# Antibody variants against a Phyllobacterium DUF7662 protein

The target was a DUF7662 domain-containing protein from Phyllobacterium, possibly a single domain of it. Its site centred on a helix bearing acidic residues and alanines, flanked by a strand and loops.

Target sequence: MTKYAGLTDYLKRRTEGELTLTFDEIAAIINGYLPKSAEQSQYWEDAAKMCAGHKASQRAGYKTYLVHGNDKVRFIRS

Starting antibody Fv: VH: QVQLVQSGAEVKKPGASVKVSCKAFGYTFTSYVMHWVRQAPGQGLEWVGWISPHYGDTRYAQKFQGRVTMTRDTSISTAYMELSRLRSDDTAVYYCARSLQGMFAVLASWGQGTMVTVSS VL: DIQMTQSPSSVSASVGDRVTIACQASQYIDDRLNWYQQRPGKAPQLLIYAADSLHSGVPSRFSGSGSGTDFTLTINSLQPEDFATYYCQQVYKGRWTFGGGTKLEIK

Structure prediction before any mutation:
């Protein structure tokens, strides 16, 4: 929770209705690595998976989608 | 092909500031975090900080907090590192480096280095 | 911060030798360890990431192993171009700390 709190806090500071972050940028924000499972769309898109990056984004009011190329995430304010 | 081209060597006096540039080629500049790493003569590698050119976010090693500023100009795909209040132990080669695609801080692409010499 | 301790600090070896370099983390870092080679006067070059994955273009005589806190870099059948300084780096948790380096010299 602590490392993904950084992602929640970052997204809460954004004012955009939509933004895209690369895995590189997300890892920098959380001050740590992303798991290999983050390369799969269900990590970001399937709420039933309860994945930490997805949950942290939802806490900030964003839906998440894995972008083609499997190294970028699209964040849409819901 | 990723290429990082740095500004030339600098000689500075103690108390001065230096600003090193790093121009990026061969990739989307705003999509990757740029790291800065330094190496004093005969010494090991030391992480200085990173900048995300996308939104301008930065993080610095505690040792450099208050003395280092990292900026970028996205219109010319260039990152900058400025170090102020220089002292003799800041003499080092300063490198910019970009991560391997999809792998944060796995530094696959390095600039040629910029020697900064601080002497009286 | 996570401290990275390399050993030995230097080693002398002959072409054709097998050399092993160790890197120890002060705390658990999973497999989040990279190895770099630096030839004199040149920028570092990535050799291995994720403890044991060879970067594109790196000769197969280089191998990495380990997880958790104890890691090794092995060079089988040392070549003249392998005489350089080698650094480990953790990328598990902030600061991205490097080891102190191991200088590999020709005997």
């Amino acid at each position: 929770m602590t490392k993904y709190a950084g992602l929640t806090d970052y997204l809460k500071r954004r004012t955009e209705g939509e933004l895209t972050l690369t895995f590189d940028e997300i890892a920098a924000i959380i001050n740590g690595y992303l798991p290999k499972s983050a390369e799969q769309s269900q990590y970001w898109e399937d709420a039933a998976k309860m994945c930490a990056g997805h949950k942290a984004s939802q806490r900030a009011g964003y839906k998440t989608y894995l972008v083609h190329g499997n190294d970028k995430v699209r964040f849409i304010r819901s | 092909q990723v290429q990082l081209v740095q500004s030339g060597a600098e000689v500075k006096k103690p108390g001065a500031s230096v600003k090193v540039s790093c121009k990026a080629f061969g990739y989307t500049f705003t999509s990757y975090v740029m790291h800065w790493v330094r190496q004093a003569p005969g010494q090991g590698l030391e992480w200085v900080g990173w900048i995300s050119p996308h939104y301008g976010d930065t993080r610095y090693a505690q040792k450099f907090q208050g003395r280092v500023t990292m900026t970028r100009d996205t219109s010319i795909s260039t990152a900058y590192m400025e170090l102020s209040r220089l002292r003799s132990d800041d003499t080092a080669v300063y490198y910019c480096a970009r991560s391997l695609q999809g792998m944060f801080a796995v530094l696959a692409s390095w600039g040629q280095g910029t020697m900064v010499t601080v002497s009286s | 911060d996570i401290q990275m301790t390399q050993s030995p600090s230097s080693v002398s070896a002959s072409v054709g030798d097998r050399v092993t370099i160790a890197c120890q983390a002060s705390q658990y870092i999973d497999d989040r360890l990279n190895w770099y080679q630096q030839r004199p006067g040149k920028a570092p070059q990535l050799l291995i990431y994720a403890a044991d994955s060879l970067h594109s273009g790196v000769p197969s005589r280089f191998s990495g192993s380990g997880s958790g806190t104890d890691f090794t870099l092995t060079i089988n059948s040392l070549q003249p171009e392998d005489f350089a300084t080698y650094y480990c780096q953790q990328v598990y948790k902030g600061r991205w700390t490097f080891g102190g380096g191991t200088k590999l010299e020709i005997k």

Binder residues carry the prefix H: (heavy) or L: (light), target residues have none, and numbering is sequential along each chain. All structures and binding outcomes were predictions drawn from modelled interfaces, not measurements.

At the start, H:V33 and H:S99 hydrogen-bonded to D24, and H:S52 and H:H54 to E25. H:W50 and H:F104 covered the helix alanines, while L:R32 and L:Y92 lay against Y33.

## Step 1: H:Q101K

With H:Q101K in CDR-H3, predicted binding was stronger, and the mutation was kept. Glutamine had hydrogen-bonded to D71. Lysine formed a salt bridge with E39, bonded to the N70 backbone and packed against F23, E39 and D71, so a long cationic side chain probably suited this acidic patch. The pose also shifted: H:G102 gained a backbone hydrogen bond to D24, and H:Y55 left R14, L19 and L21.

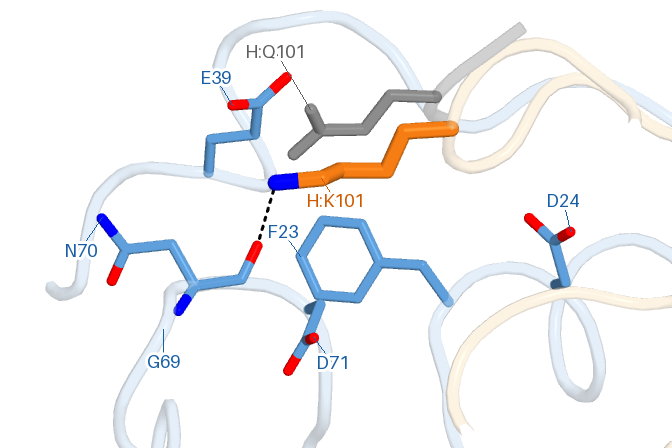
H:Q101K (old side chain gray, new orange) with target F23, E39, N70 and D71 (blue), the old binder laid onto the new pose. Here and below, any dashes link polar atoms that lie close in one sampled model; the description keeps to bonds found in a majority of the models.

## Step 2: L:A50K

L:A50K in CDR-L2 was predicted to be tolerated without benefit and was not retained. Alanine had only grazed Y33, whereas lysine packed against it, but the added contact made no evident difference in this background.

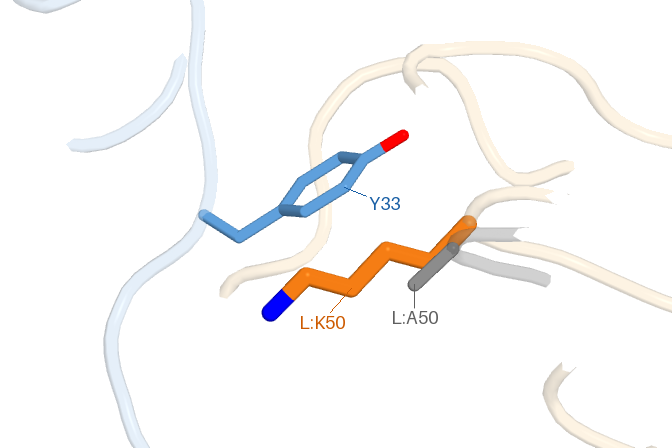
L:A50K beside target Y33.

## Step 3: H:K101L

H:K101L in CDR-H3 was far inferior by the score to the best design so far, so lysine stayed. The variant could not be placed reliably on the target. Leucine can form neither the salt bridge to E39 nor the hydrogen bond to N70, which suggested that hydrophobic packing alone was insufficient here.

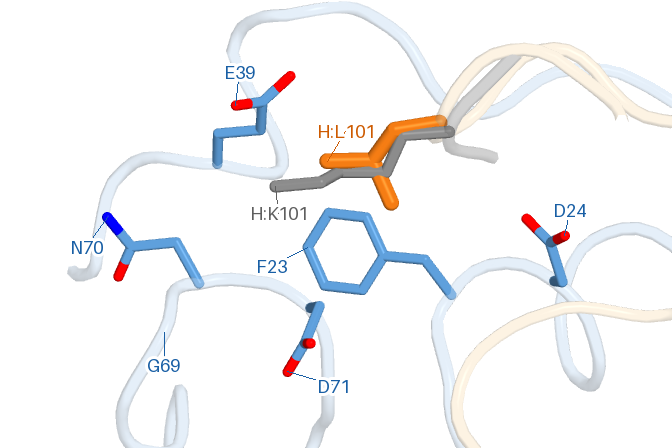
H:K101L laid onto the earlier pose, with target F23, E39, N70 and D71.

## Step 4: H:F104M

Predicted binding was much weaker after H:F104M in CDR-H3, and the mutation was dropped. Phenylalanine had rested on A27 and A28, with a main-chain hydrogen bond to G32. Methionine yielded no dependable model of the complex. A flat, rigid ring may cover these small residues better than a flexible chain does.

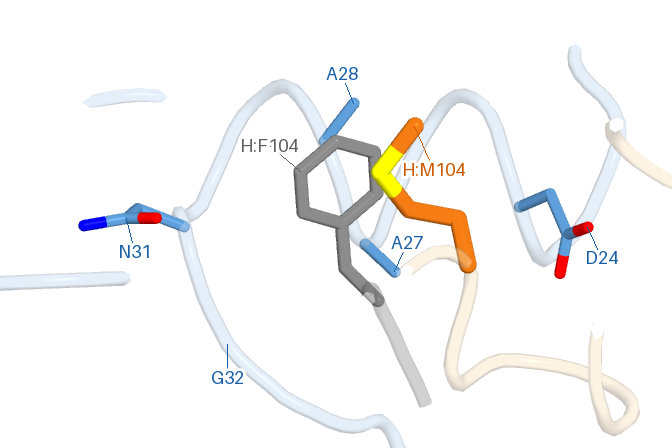
H:F104M with target D24, A27, A28, N31 and G32.

## Step 5: L:R32T

L:R32T in CDR-L1 was predicted to be severely damaging and was discarded. Arginine had hydrogen-bonded to the N31 backbone and lain against Y33. Threonine was probably too short to do either, although the variant's position on the target was too uncertain to show this.

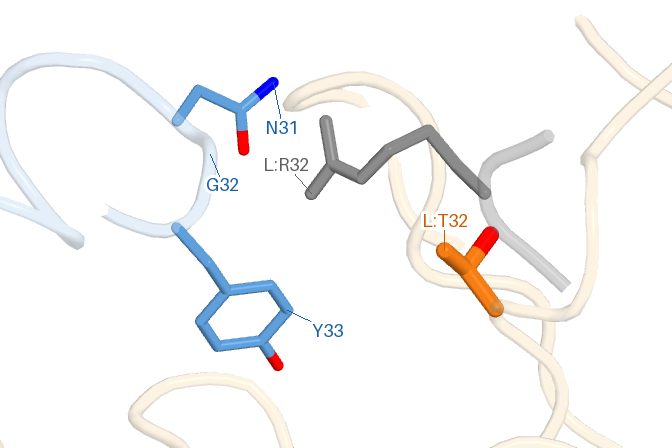
L:R32T with target N31, G32 and Y33.

## Step 6: H:Y55A

H:Y55A in CDR-H2 left predicted binding about the same, and tyrosine remained. Its hydrogen bond to the T20 backbone gave way to a marginal contact between alanine and E25, and a close approach of acidic H:D57 to E25 disappeared. Either tyrosine contributed little, or reduced repulsion offset its loss.

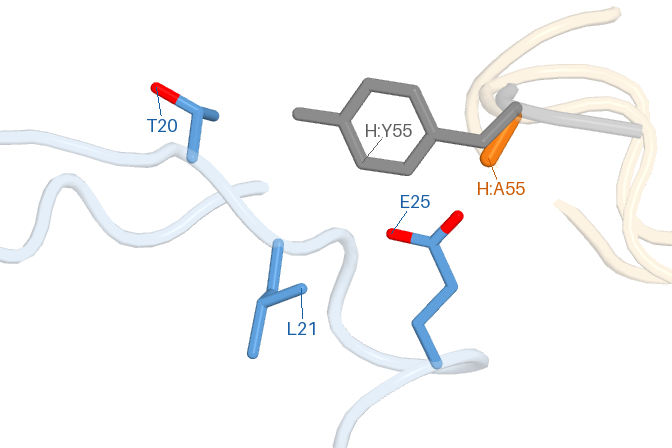
H:Y55A with target T20, L21 and E25.

## Step 7: H:G102T

The CDR-H3 variant H:G102T was inferior by the score and was set aside. The glycine backbone had hydrogen-bonded to D24 and L34; threonine made neither bond and merely brushed F23 and E39. H:K101 also lost its packing on E39, although H:Y55 regained L19 and L21. A branched side chain probably kept the loop from settling against the target.

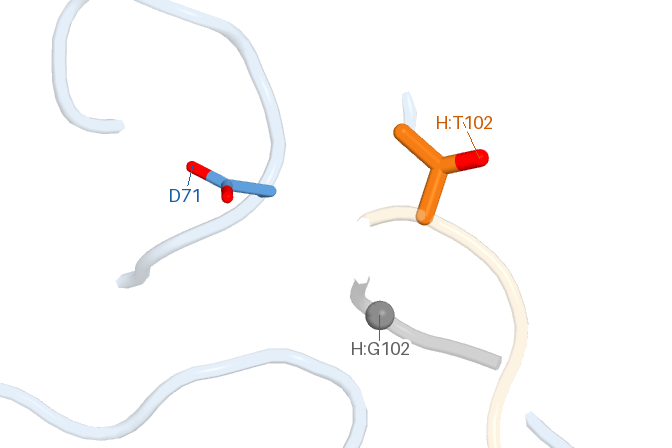
H:G102T with target D71, the old binder laid onto the new pose.

## Step 8: H:Y55R

H:Y55R in CDR-H2 was predicted to be advantageous and gave the new best design so far. In place of tyrosine's bond to T20, arginine hydrogen-bonded to Y10, packed along L21 and E25, and bonded to E25 through its backbone. H:M103 and H:F104 also gained contacts with D24. Since alanine had been neutral, arginine's reach and charge near acidic E25 plausibly supplied the gain, despite the like charge of nearby R14.

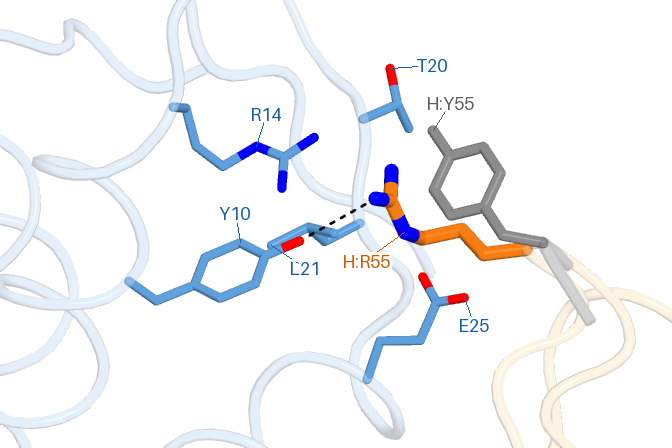
H:Y55R with target Y10, R14, T20, L21 and E25.

## Step 9: H:F104K

H:F104K in CDR-H3 made predicted binding far weaker, so phenylalanine was retained. The ring had covered D24, A27 and A28, and no trustworthy pose emerged with lysine. Even with D24 nearby, a flexible charged chain appeared poorly matched to the nonpolar alanine surface.

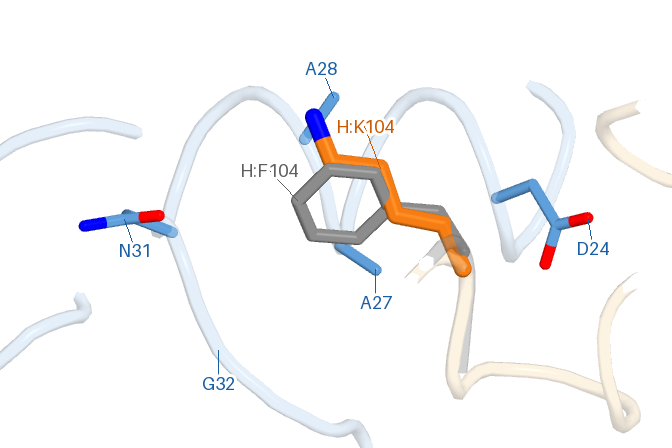
H:F104K with target D24, A27, A28, N31 and G32.

## Step 10: L:A50K

L:A50K, now made in the design carrying H:R55, was superior by the score and was carried forward. As in step 2, lysine turned a glancing contact with Y33 into packing, presumably through its aliphatic stem. The contacts did not explain why the same mutation helped only in this background.

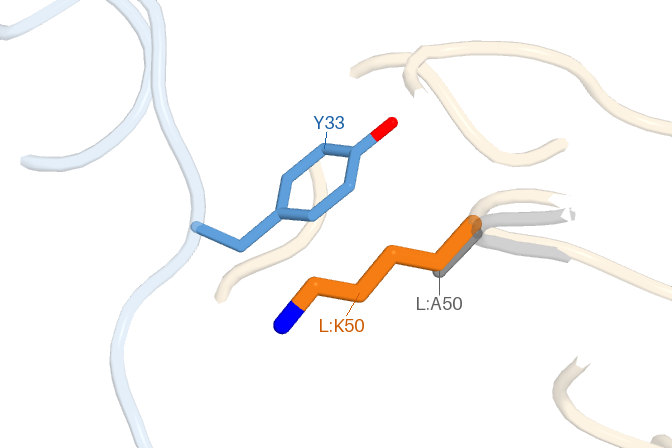
L:A50K with target Y33.

## Step 11: H:T28K

Predicted binding was essentially unchanged by H:T28K in CDR-H1, which was not adopted. Threonine had scarcely reached D71 and K72. Lysine formed a salt bridge with D71 but also approached positively charged K72, so attraction and repulsion may have cancelled.

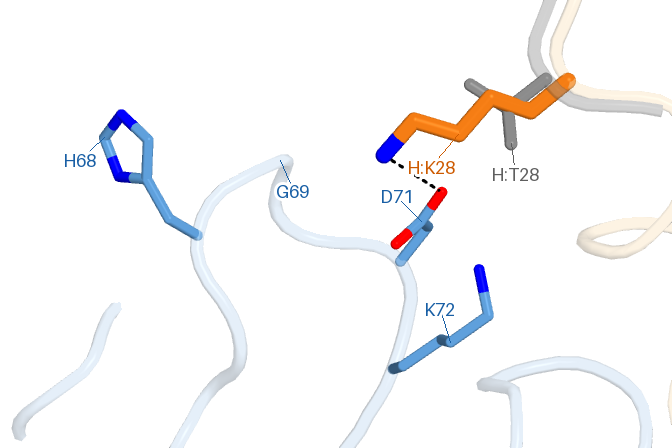
H:T28K with target H68, G69, D71 and K72.

## Step 12: H:S31N and H:F104Y

Together, H:S31N in CDR-H1 and H:F104Y in CDR-H3 gave stronger predicted binding, and both were kept. Asparagine preserved serine's hydrogen bonds to D71 and K72. Tyrosine still covered A27, A28 and target N31, leaving D24 and making a main-chain hydrogen bond with G32. Elsewhere, H:K101 lost its bond to N70 and H:M103 its bond to D24. The result was consistent with a preference for an aromatic ring at H:104, but neither mutation was tested alone, so neither could be credited.

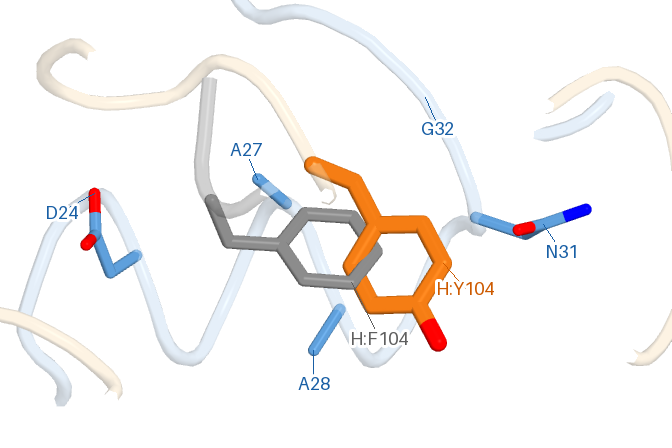
H:F104Y with target D24, A27, A28, N31 and G32.

## Step 13: L:W96V

L:W96V in CDR-L3 was predicted to be advantageous and joined the best design so far. Tryptophan by then had no persistent contact with the target, and valine made none. However, H:R59 gained hydrogen bonds to target N31 and the A28 backbone. The effect was probably indirect, with the smaller residue perhaps giving that arginine room.

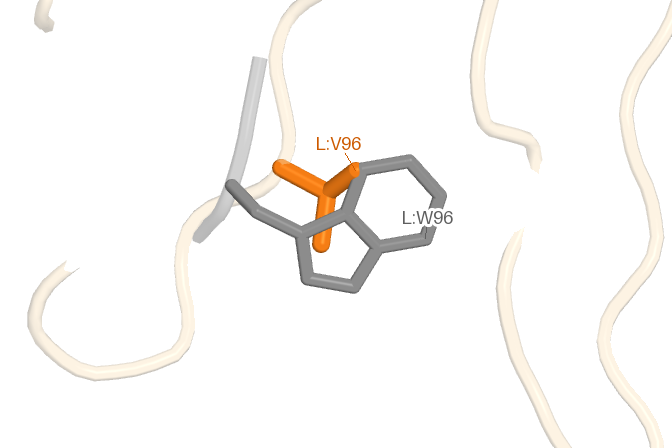
L:W96V, with no target residue close enough to be drawn.

## Step 14: H:Y104I

With H:Y104I in CDR-H3, predicted binding was weaker, and tyrosine stayed. The ring had spanned A27, A28, N31 and G32, whereas isoleucine reached only A28 and lacked the main-chain bond to G32. H:Y32 also left D24, and L:R32 lost its bond to N31. As with methionine, hydrophobicity apparently could not replace a broad aromatic face.

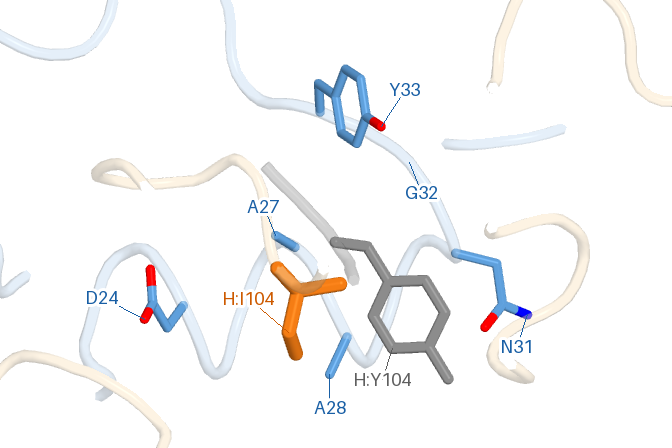
H:Y104I with target A27, A28, N31, G32 and Y33.

## Step 15: H:V33T

H:V33T in CDR-H1 was about level by the score with the best design so far and was not taken up. Threonine, similar in shape to valine, kept both the packing and the backbone hydrogen bond to D24, which may explain the tolerance. H:Y32 lost contact with D24, and H:Y104 with target N31, at no evident cost.

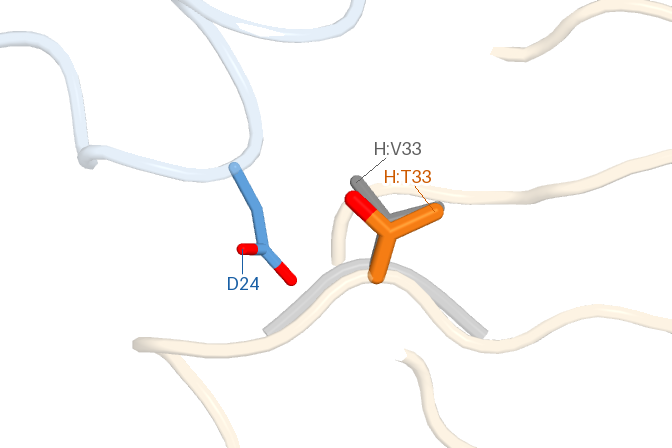
H:V33T beside target D24.

## The best design and what the predictions favor

The best design overall combined H:S31N, H:Y55R, H:Q101K, H:F104Y, L:A50K and L:W96V. Its predicted binding was far stronger than that of the start, and its interface was modelled with confidence.

Final sequence: VH: QVQLVQSGAEVKKPGASVKVSCKAFGYTFTNYVMHWVRQAPGQGLEWVGWISPHRGDTRYAQKFQGRVTMTRDTSISTAYMELSRLRSDDTAVYYCARSLKGMYAVLASWGQGTMVTVSS VL: DIQMTQSPSSVSASVGDRVTIACQASQYIDDRLNWYQQRPGKAPQLLIYKADSLHSGVPSRFSGSGSGTDFTLTINSLQPEDFATYYCQQVYKGRVTFGGGTKLEIK

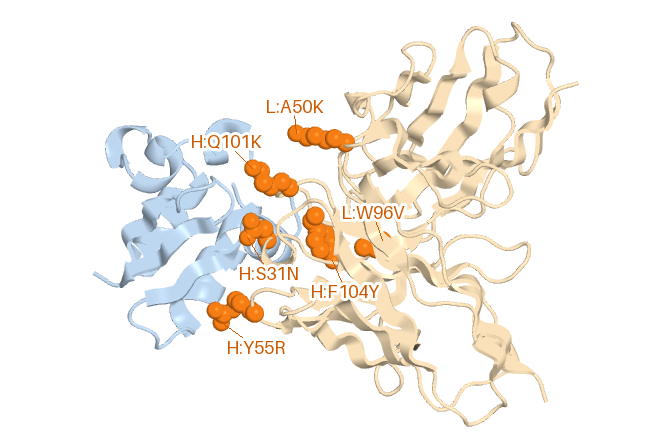
The whole final complex, with the target pale blue, the binder pale orange and side chains that differ from the start as orange spheres.

The predictions favored an interface carried by CDR-H3: lysine at H:101 to pair with E39 and D71, glycine at H:102 for backbone bonds to D24 and L34, and an aromatic ring at H:104 over A27, A28 and the adjoining loop.

Around this core, they favored long basic side chains. Arginine at H:55 lay along L21 and E25 and, in the final model, formed a salt bridge with E16. Arginine at L:32 and lysine at L:50 packed against Y33, although the lysine's benefit depended on the background. Valine was preferred to tryptophan at L:96, away from direct contact. Hydrogen bonds from H:S99 to D24 and from H:S52 and H:H54 to E25 appeared in both the starting and final models, but these residues were never varied.

The predictions argued against leucine at H:101, threonine at H:102 or L:32, and non-aromatic residues at H:104. They also gave no advantage to a lysine at H:28, where the salt bridge to D71 came with a like charge close by.